Interviewer: We start with a nanobody against an aminoglycoside nucleotidyltransferase from Actinomycetes.

The target sequence is: MPTSTPPGSRTTIDDVLFLLSLAEHAGARLWIDGGWGVDALLGAQTREHGDLDVAIEQRHLGPFLDGLSGHGFVPVEEEGATEWNFLMRNATGVVVDLHVIVVDAEGNGVLGPPEAGNAYPAASLTGRGTIADRPVDCITADWAVRFRDAYTGDAADRADVQALCRRFALPVPQQYQGIG

The starting nanobody, numbered sequentially along its chain, is: EVQLVESGGGLVQPGGSLRLSCAASGFTSSPPFMSWVRQAPGKGLEWVATILSPGNHTYYVDSVKGRFTISRDNAKKSLYLQMNSLRAEDTAVYYCARLRYFSLDPDEPVDIIHRGQGTLVTVSS

Predicted starting complex, target first:
């Protein structure tokens, strides 16, 4: 589920590694989603990214927010932001897009009120990838493609979907077939 | 339609206390954070405090740290600011606000999405 990144923001591979270390210090498991999640699955950075999208369990959010606050990150309200999906940004423009989940008995990462039906299916939360050779948890390739087919994709979505489908031998959704 | 209604302001002596309240309604979804901003006579808006709902984390401008406490009651859809050890320089109209973002650098302008009409706090001998 895409969210808007504030203008002027960028999150580099070094920023990602820093944020992953911060989460590790907080005892918080992260699943990388979004554009960095695609790059983690591919094993190489394919483009510049405005933010780092992560899913994090609600029970570990507090300690991770302590770490972020200690390094000058503050919350940013963008259109569509909720208690369950919001941005944190520091003074240099590094942005973390937090997807706050509660893992249910079946392993689904429920995002927000259960009655709303928004969730990371359990199968989607089993992805493994690398960022600069560091092992990371991420959204699986097939679900990363499927999530991007839930809306009309842009040029970045097309590039991401085509790269994943080629690398993992997945069928290309109709909207992403051909040259964009 | 989003509505934010502040209350609890008044005249108080230096060293005194006040508790501001904000009733929030009309949100289609709960915002991740809410804030208090203030405007002293003849001055621009100043960010005062923010509470991030999911982690119950709070942020304060340096001039109020240790004296002010922001809190939130999600069941009542209410935001509060407990102001202790008040000083003359705290005199301002205080607004409950939903901000696009705030900066810990006091020189950065405040970017407000929604605010109420405000409640006046006067700290005077």
């Amino acid at each position: 589920m895409p969210t808007s990144t504030p203008p002027g923001s960028r999150t580099t591979i070094d920023d990602v590694l820093f944020l992953l270390s911060l989460a590790e210090h907080a005892g918080a498991r992260l699943w990388i989603d979004g554009g960095w999640g695609v790059d983690a699955l591919l094993g190489a950075q394919t483009r510049e990214h405005g933010d780092l999208d992560v899913a994090i369990e609600q029970r570990h959010l507090g300690p991770f927010l302590d770490g972020l606050s200690g390094h000058g990150f503050v919350p940013v309200e963008e259109e569509g932001a909720t208690e369950w999906n919001f941005l944190m940004r520091n003074a240099t423009g590094v942005v973390v897009d937090l997807h706050v989940i509660v893992v249910d008995a079946e392993g689904n990462g429920v995002l927000g009120p259960p009655e709303a039906g928004n969730a990371y299916p359990a199968a989607s939360l089993t992805g493994r990838g690398t960022i600069a050779d560091r092992p990371v948890d991420c959204i699986t390739a097939d679900w990363a493609v499927r999530f991007r087919d839930a809306y009309t994709g842009d040029a970045a979505d097309r590039a991401d979907v085509q790269a994943l489908c080629r690398r993992f031998a997945l069928p290309v959704p109709q909207q992403y077939q051909g040259i964009g | 339609e989003v509505q934010l209604v502040e209350s609890g302001g008044g005249l108080v002596q230096p060293g005194g206390s006040l508790r501001l309240s904000c009733a929030a309604s009309g949100f289609t979804s709960s915002p991740p954070f809410m804030s208090w901003v203030r405007q002293a006579p003849g001055k621009g808006l100043e960010w005062v405090a923010t509470i991030l709902s999911p982690g119950n984390h709070t942020y304060y401008v340096d001039s109020v740290k240790g004296r002010f406490t922001i809190s939130r009651d999600n069941a009542k859809k209410s935001l509060y600011l407990q102001m202790n050890s008040l000083r003359a320089e705290d005199t301002a109209v205080y607004y409950c606000a939903r901000l696009r973002y705030f900066s810990l650098d006091p020189d950065e302008p405040v970017d407000i999405i929604h605010r109420g009409q405000g409640t006046l706090v006067t700290v005077s001998s």

How does it sit?

Designer: All structures and outcomes here are computed, by predicting each complex and scoring its interface, and none is measured. CDR1 lies against target loop residues including E77 and E83. CDR2 meets the target's helix around L65 and the strand residues P75 and F86. CDR3 follows the target from V74 to E77, where binder R98 forms a salt bridge. This design is our first baseline.

Interviewer: What happens with L52Y, R98F and F102L?

Designer: Binder L52 rests on target L65, P75 and F86, R98 pairs with E77, and F102 covers V74 and P75. The mutant is predicted to bind far more weakly, with no reliable placement. Losing the salt bridge may contribute, though the mutations aren't separated.

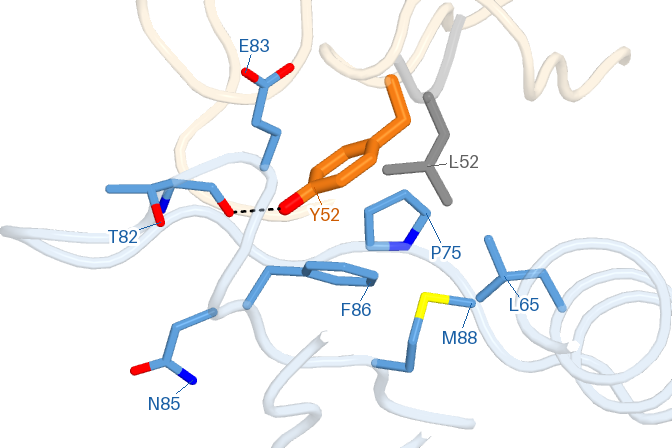
L52Y near target L65, P75 and F86, with the old side chain gray, the new one orange and target residues blue. These views use one predicted model apiece and draw its polar contacts as dashes; a bond that most other predictions lack is treated as absent in the text.

Interviewer: And S30N, P54S and H57Y?

Designer: Binder S30 shares a backbone hydrogen bond with target E83, P54 touches L61, E83 and F86, and H57 lies along the helix, hydrogen-bonding to D66. This mutant underperforms badly in silico. Its position is uncertain, so contacts can't explain why.

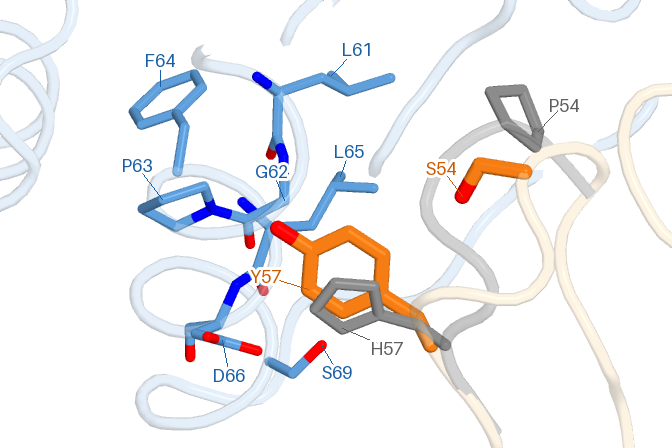
H57Y and P54S, overlaid on the earlier pose, near target L61, L65 and D66.

Interviewer: What about S29G, S30M and S53R?

Designer: Binder S29 grazes target A81 and T82, while S30 bonds to E83 and S53 brushes it. The mutant is far inferior by the score and has no dependable pose. Long side chains may crowd that target loop.

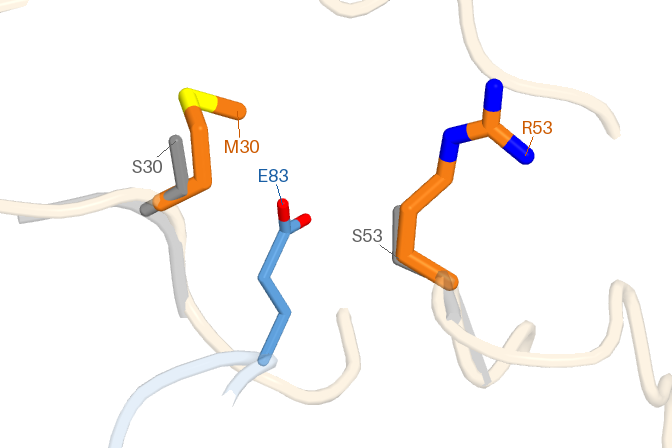
S30M and S53R beside target E83.

Interviewer: How does L52I do alone?

Designer: It reshapes the leucine lying on target L65, P75 and F86. Predicted binding is about the same, so the baseline stays. Isoleucine trades L65 for M88, and binder Y59 gains a hydrogen bond to the backbone of target F73. This hydrophobic patch seems to accept either isomer.

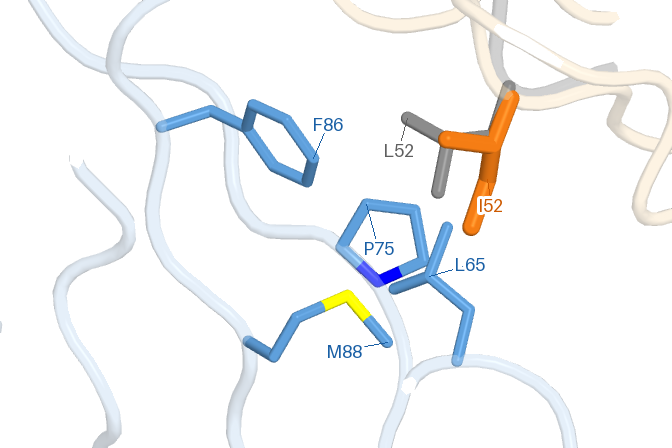
L52I among target L65, P75, F86 and M88.

Interviewer: What of F33R, L52W and P54G?

Designer: Binder F33 covers target P75, V76 and E77, while L52 and P54 both touch F86. Predicted binding is much weaker, and the pose is unresolved. Charge, bulk and added flexibility could each disturb this packing.

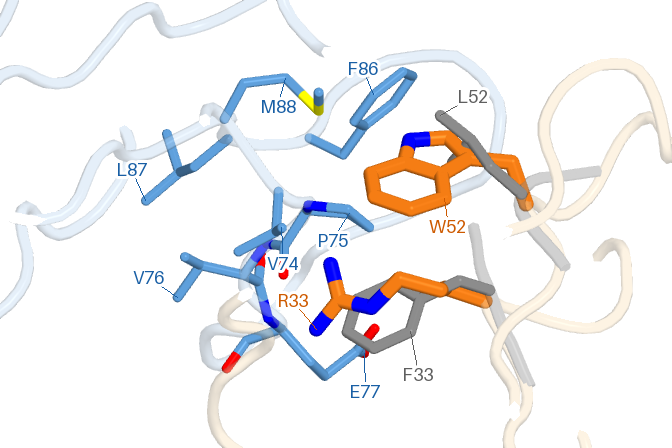
L52W and F33R, overlaid on the earlier pose, near target P75, E77 and F86.

Interviewer: And S29Q, S30I and L99Q?

Designer: Binder S30 holds target E83, whereas S29 only skims A81 and T82, and L99 skims E77. The mutant underperforms by a wide margin in silico, without a trustworthy pose. Branched isoleucine might strain the backbone bond to E83.

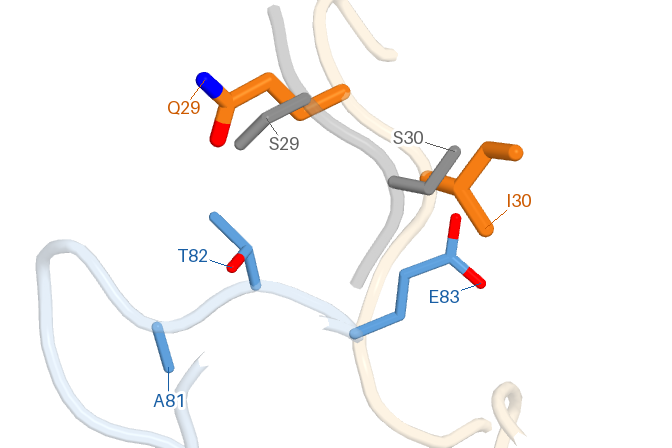
S30I and S29Q beside target A81, T82 and E83.

Interviewer: What does H57Y do by itself?

Designer: The histidine sits against target G62, L65 and D66, hydrogen-bonding to both the side chain and backbone of D66. The mutant is predicted to bind more weakly and can't be placed confidently. The larger ring may fit poorly in this version of CDR2.

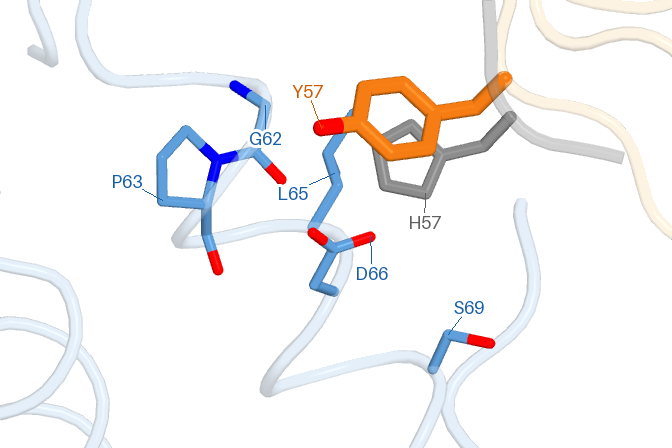
H57Y near target G62, L65, D66 and S69.

Interviewer: How about L52H, Y59F and R100F?

Designer: Binder L52 occupies the hydrophobic patch, Y59 hydrogen-bonds to target S69, and R100 bonds backbone to backbone with E77. This mutant is greatly inferior by the score, with no settled pose. Burying a polar histidine or removing the tyrosine hydroxyl could be costly.

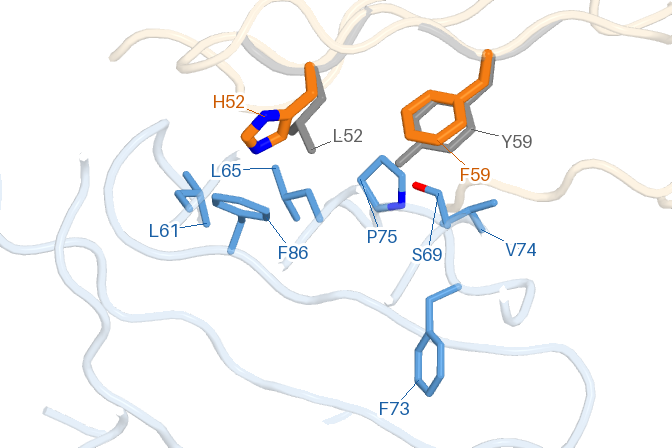
L52H and Y59F, overlaid on the earlier pose, near target L65, S69 and P75.

Interviewer: And P54L?

Designer: The proline touches target L61, E83 and F86. The mutant is predicted to bind far more tightly and becomes the baseline. Leucine keeps L61 and E83, gives up F86, and reaches target W84 and V100. It probably fills a hydrophobic recess beyond the reach of proline's compact ring.

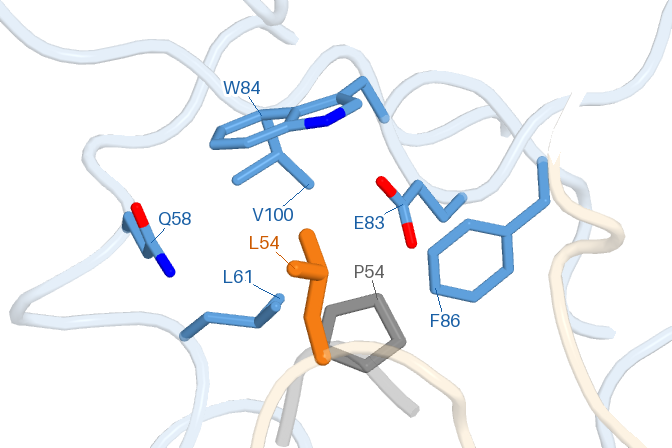
P54L among target L61, E83, W84, F86 and V100.

Interviewer: With L54 in place, what does P31I do?

Designer: Binder P31 makes only glancing contact with target E77 and E83. The mutant underperforms severely in silico, and its placement is doubtful. Proline restricts the backbone, so it may matter by shaping CDR1.

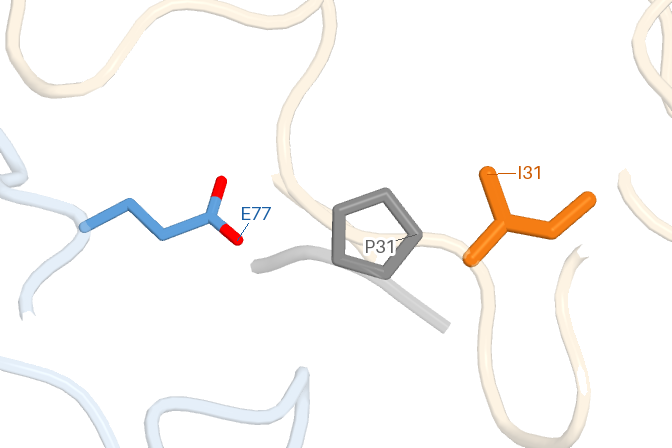
P31I, overlaid on the earlier pose, near target E77.

Interviewer: What about L104I?

Designer: Binder L104 leans on target V74. The mutant is inferior by the score. Isoleucine keeps no consistent contact, perhaps because branching nearer the backbone puts less bulk within reach of the valine.

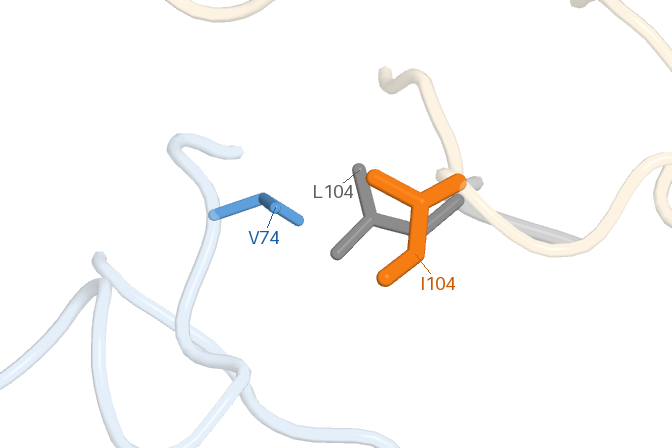
L104I beside target V74.

Interviewer: And S30N, H57Y and F102M?

Designer: Binder S30 bonds to target E83, H57 now bonds to G62 and D66, and F102 covers V74 and P75. Predicted binding is far weaker. Yet the new residues keep those contacts, and N30 adds a hydrogen bond to E83. Elsewhere, binder L52 loses target F86 and binder Y101 loses V76, so poorer packing may outweigh the added bond.

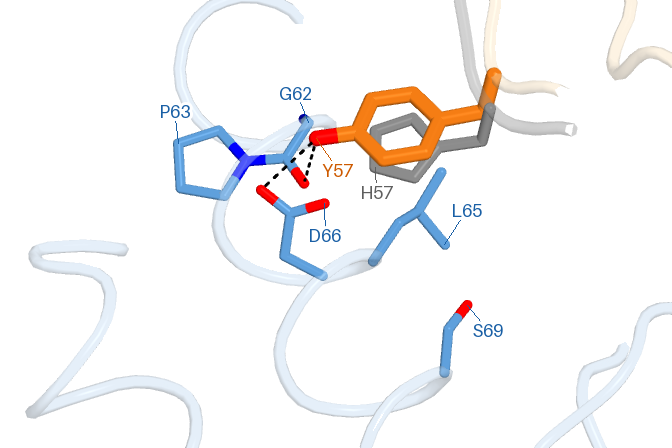
H57Y against target G62, L65 and D66.

Interviewer: How do S29F, S30N and S53L fare?

Designer: In this baseline, binder S29 has no stable partner, while S30 and S53 both meet target E83. The mutant is far inferior by the score. No credible pose emerges, leaving the cause open.

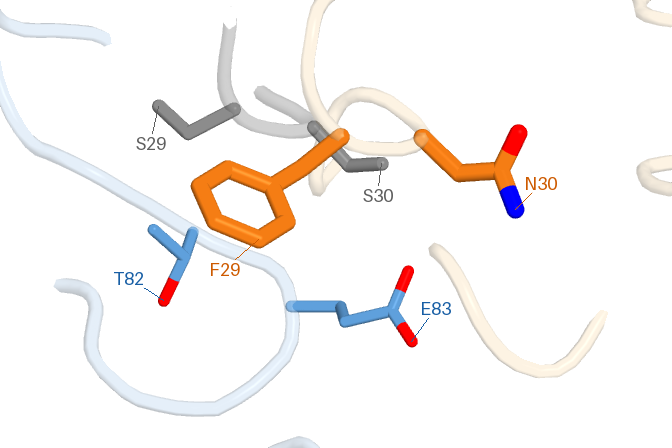
S30N and S29F near target T82 and E83.

Interviewer: What of S30N, P31I and Y101N?

Designer: Binder S30 and P31 sit by target E83, and Y101 lies over V74 and V76. The mutant is predicted to bind much more weakly, with an uncertain pose. P31I alone does similar damage, so it could be enough.

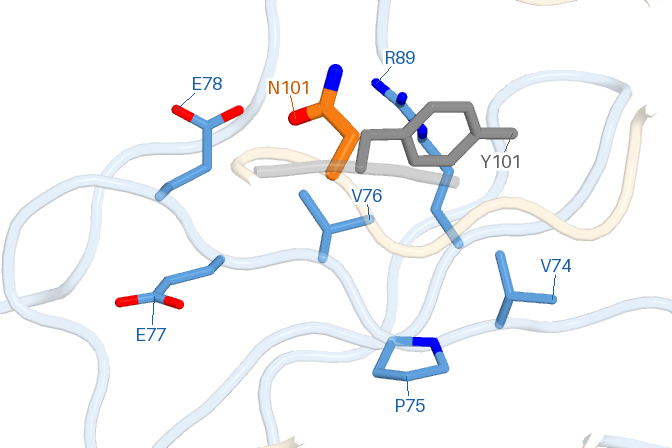
Y101N, overlaid on the earlier pose, near target V74 and V76.

Interviewer: And S30H, F33W and R98H?

Designer: Binder S30 bonds to target E83, F33 spans P75 to E77, and R98 pairs with E77. The mutant underperforms heavily in silico and lacks a reliable placement. Histidine, shorter and mostly neutral, is probably a poor substitute for arginine, though the other mutations may contribute.

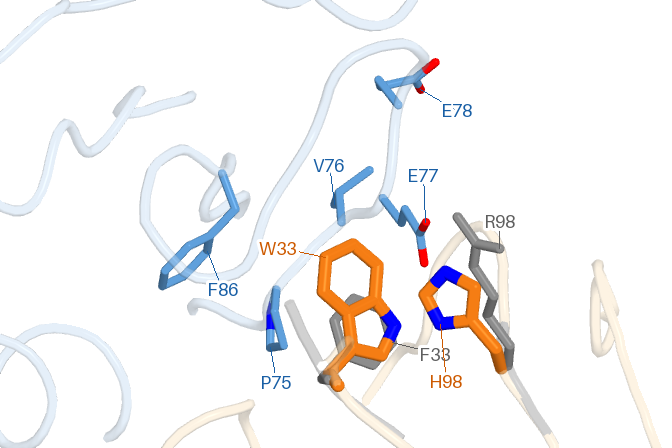
F33W and R98H, overlaid on the earlier pose, near target P75, V76 and E77.

Interviewer: What happens with S53A, Y101N and I113V?

Designer: Binder S53 touches target E83, Y101 covers V74 and V76, and I113 meets E77. Predicted binding is weaker, so the P54L design remains the baseline. A53 still touches E83 and binder S30 gains a hydrogen bond to it, but N101 and V113 lose steady contact, and binder L52 leaves target F86. The shorter CDR3 side chains probably fail to reach.

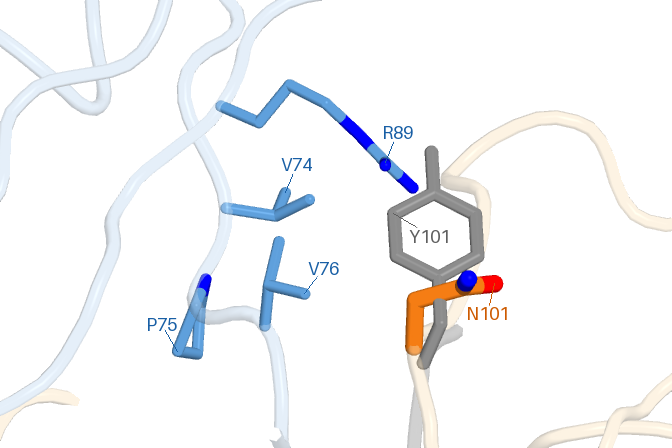
Y101N near target V74, P75 and V76.

Interviewer: And L52I, S53L and H57Y?

Designer: Binder L52 rests on target L65, P75 and F86, S53 touches E83, and H57 bonds to G62 and D66. The mutant strongly outperforms the baseline in silico and replaces it. I52 adds target M88, L53 stays against E83, and Y57 lies along L65, D66 and S69, still bonding to D66. Binder L54 gains target Q58, and binder framework residue R72 forms a salt bridge with E83. Binder Y59 moves its hydrogen bond from target S69 to the F73 backbone.

On the starting design, L52I alone is neutral and H57Y alone underperforms. That suggests CDR2 repacks as a unit around L54, and no single mutation can take the credit.

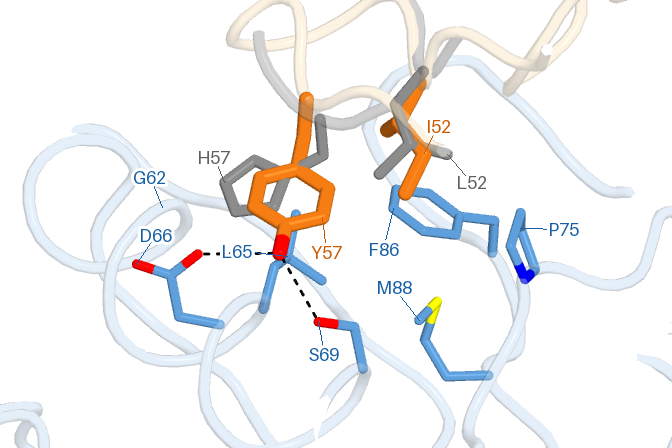
H57Y and L52I among target L65, D66, S69, P75, F86 and M88.

Interviewer: Which design is best overall?

Designer: The one carrying L52I, S53L, P54L and H57Y, which is predicted to bind far more tightly than the start.

Its sequence is: EVQLVESGGGLVQPGGSLRLSCAASGFTSSPPFMSWVRQAPGKGLEWVATIILLGNYTYYVDSVKGRFTISRDNAKKSLYLQMNSLRAEDTAVYYCARLRYFSLDPDEPVDIIHRGQGTLVTVSS

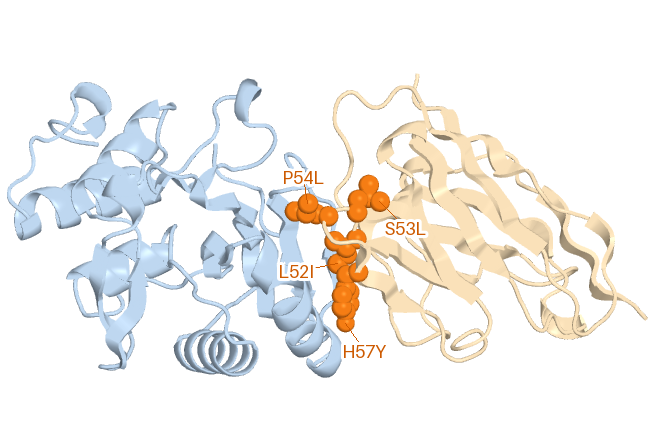
The whole final complex, with the target pale blue, the binder pale orange and side chains that differ from the start as orange spheres.

Interviewer: So what does this target want from a binder?

Designer: The predictions favor hydrophobic packing from CDR2. The clearest case is leucine at binder position 54, reaching target L61, W84 and V100. Position 52 suits leucine or isoleucine against target P75 and F86. Binder L53 and Y57 are favored in combination with I52 and L54, while Y59 supplies a ring and a hydrogen bond.

They also favor keeping the rest: in the binder's CDR1, small S30, prolines 31 and 32 and aromatic F33; in CDR3, positive R98 and the R100 backbone facing target E77, with Y101, F102 and L104 covering target V74 to V76.

They disfavor isoleucine at binder positions 31 and 104, and H57Y alone on the starting loop. Every mutant that replaces S30, F33 or R98, or puts an aromatic ring at 52, also underperforms in silico, although those warnings come only from combined mutations.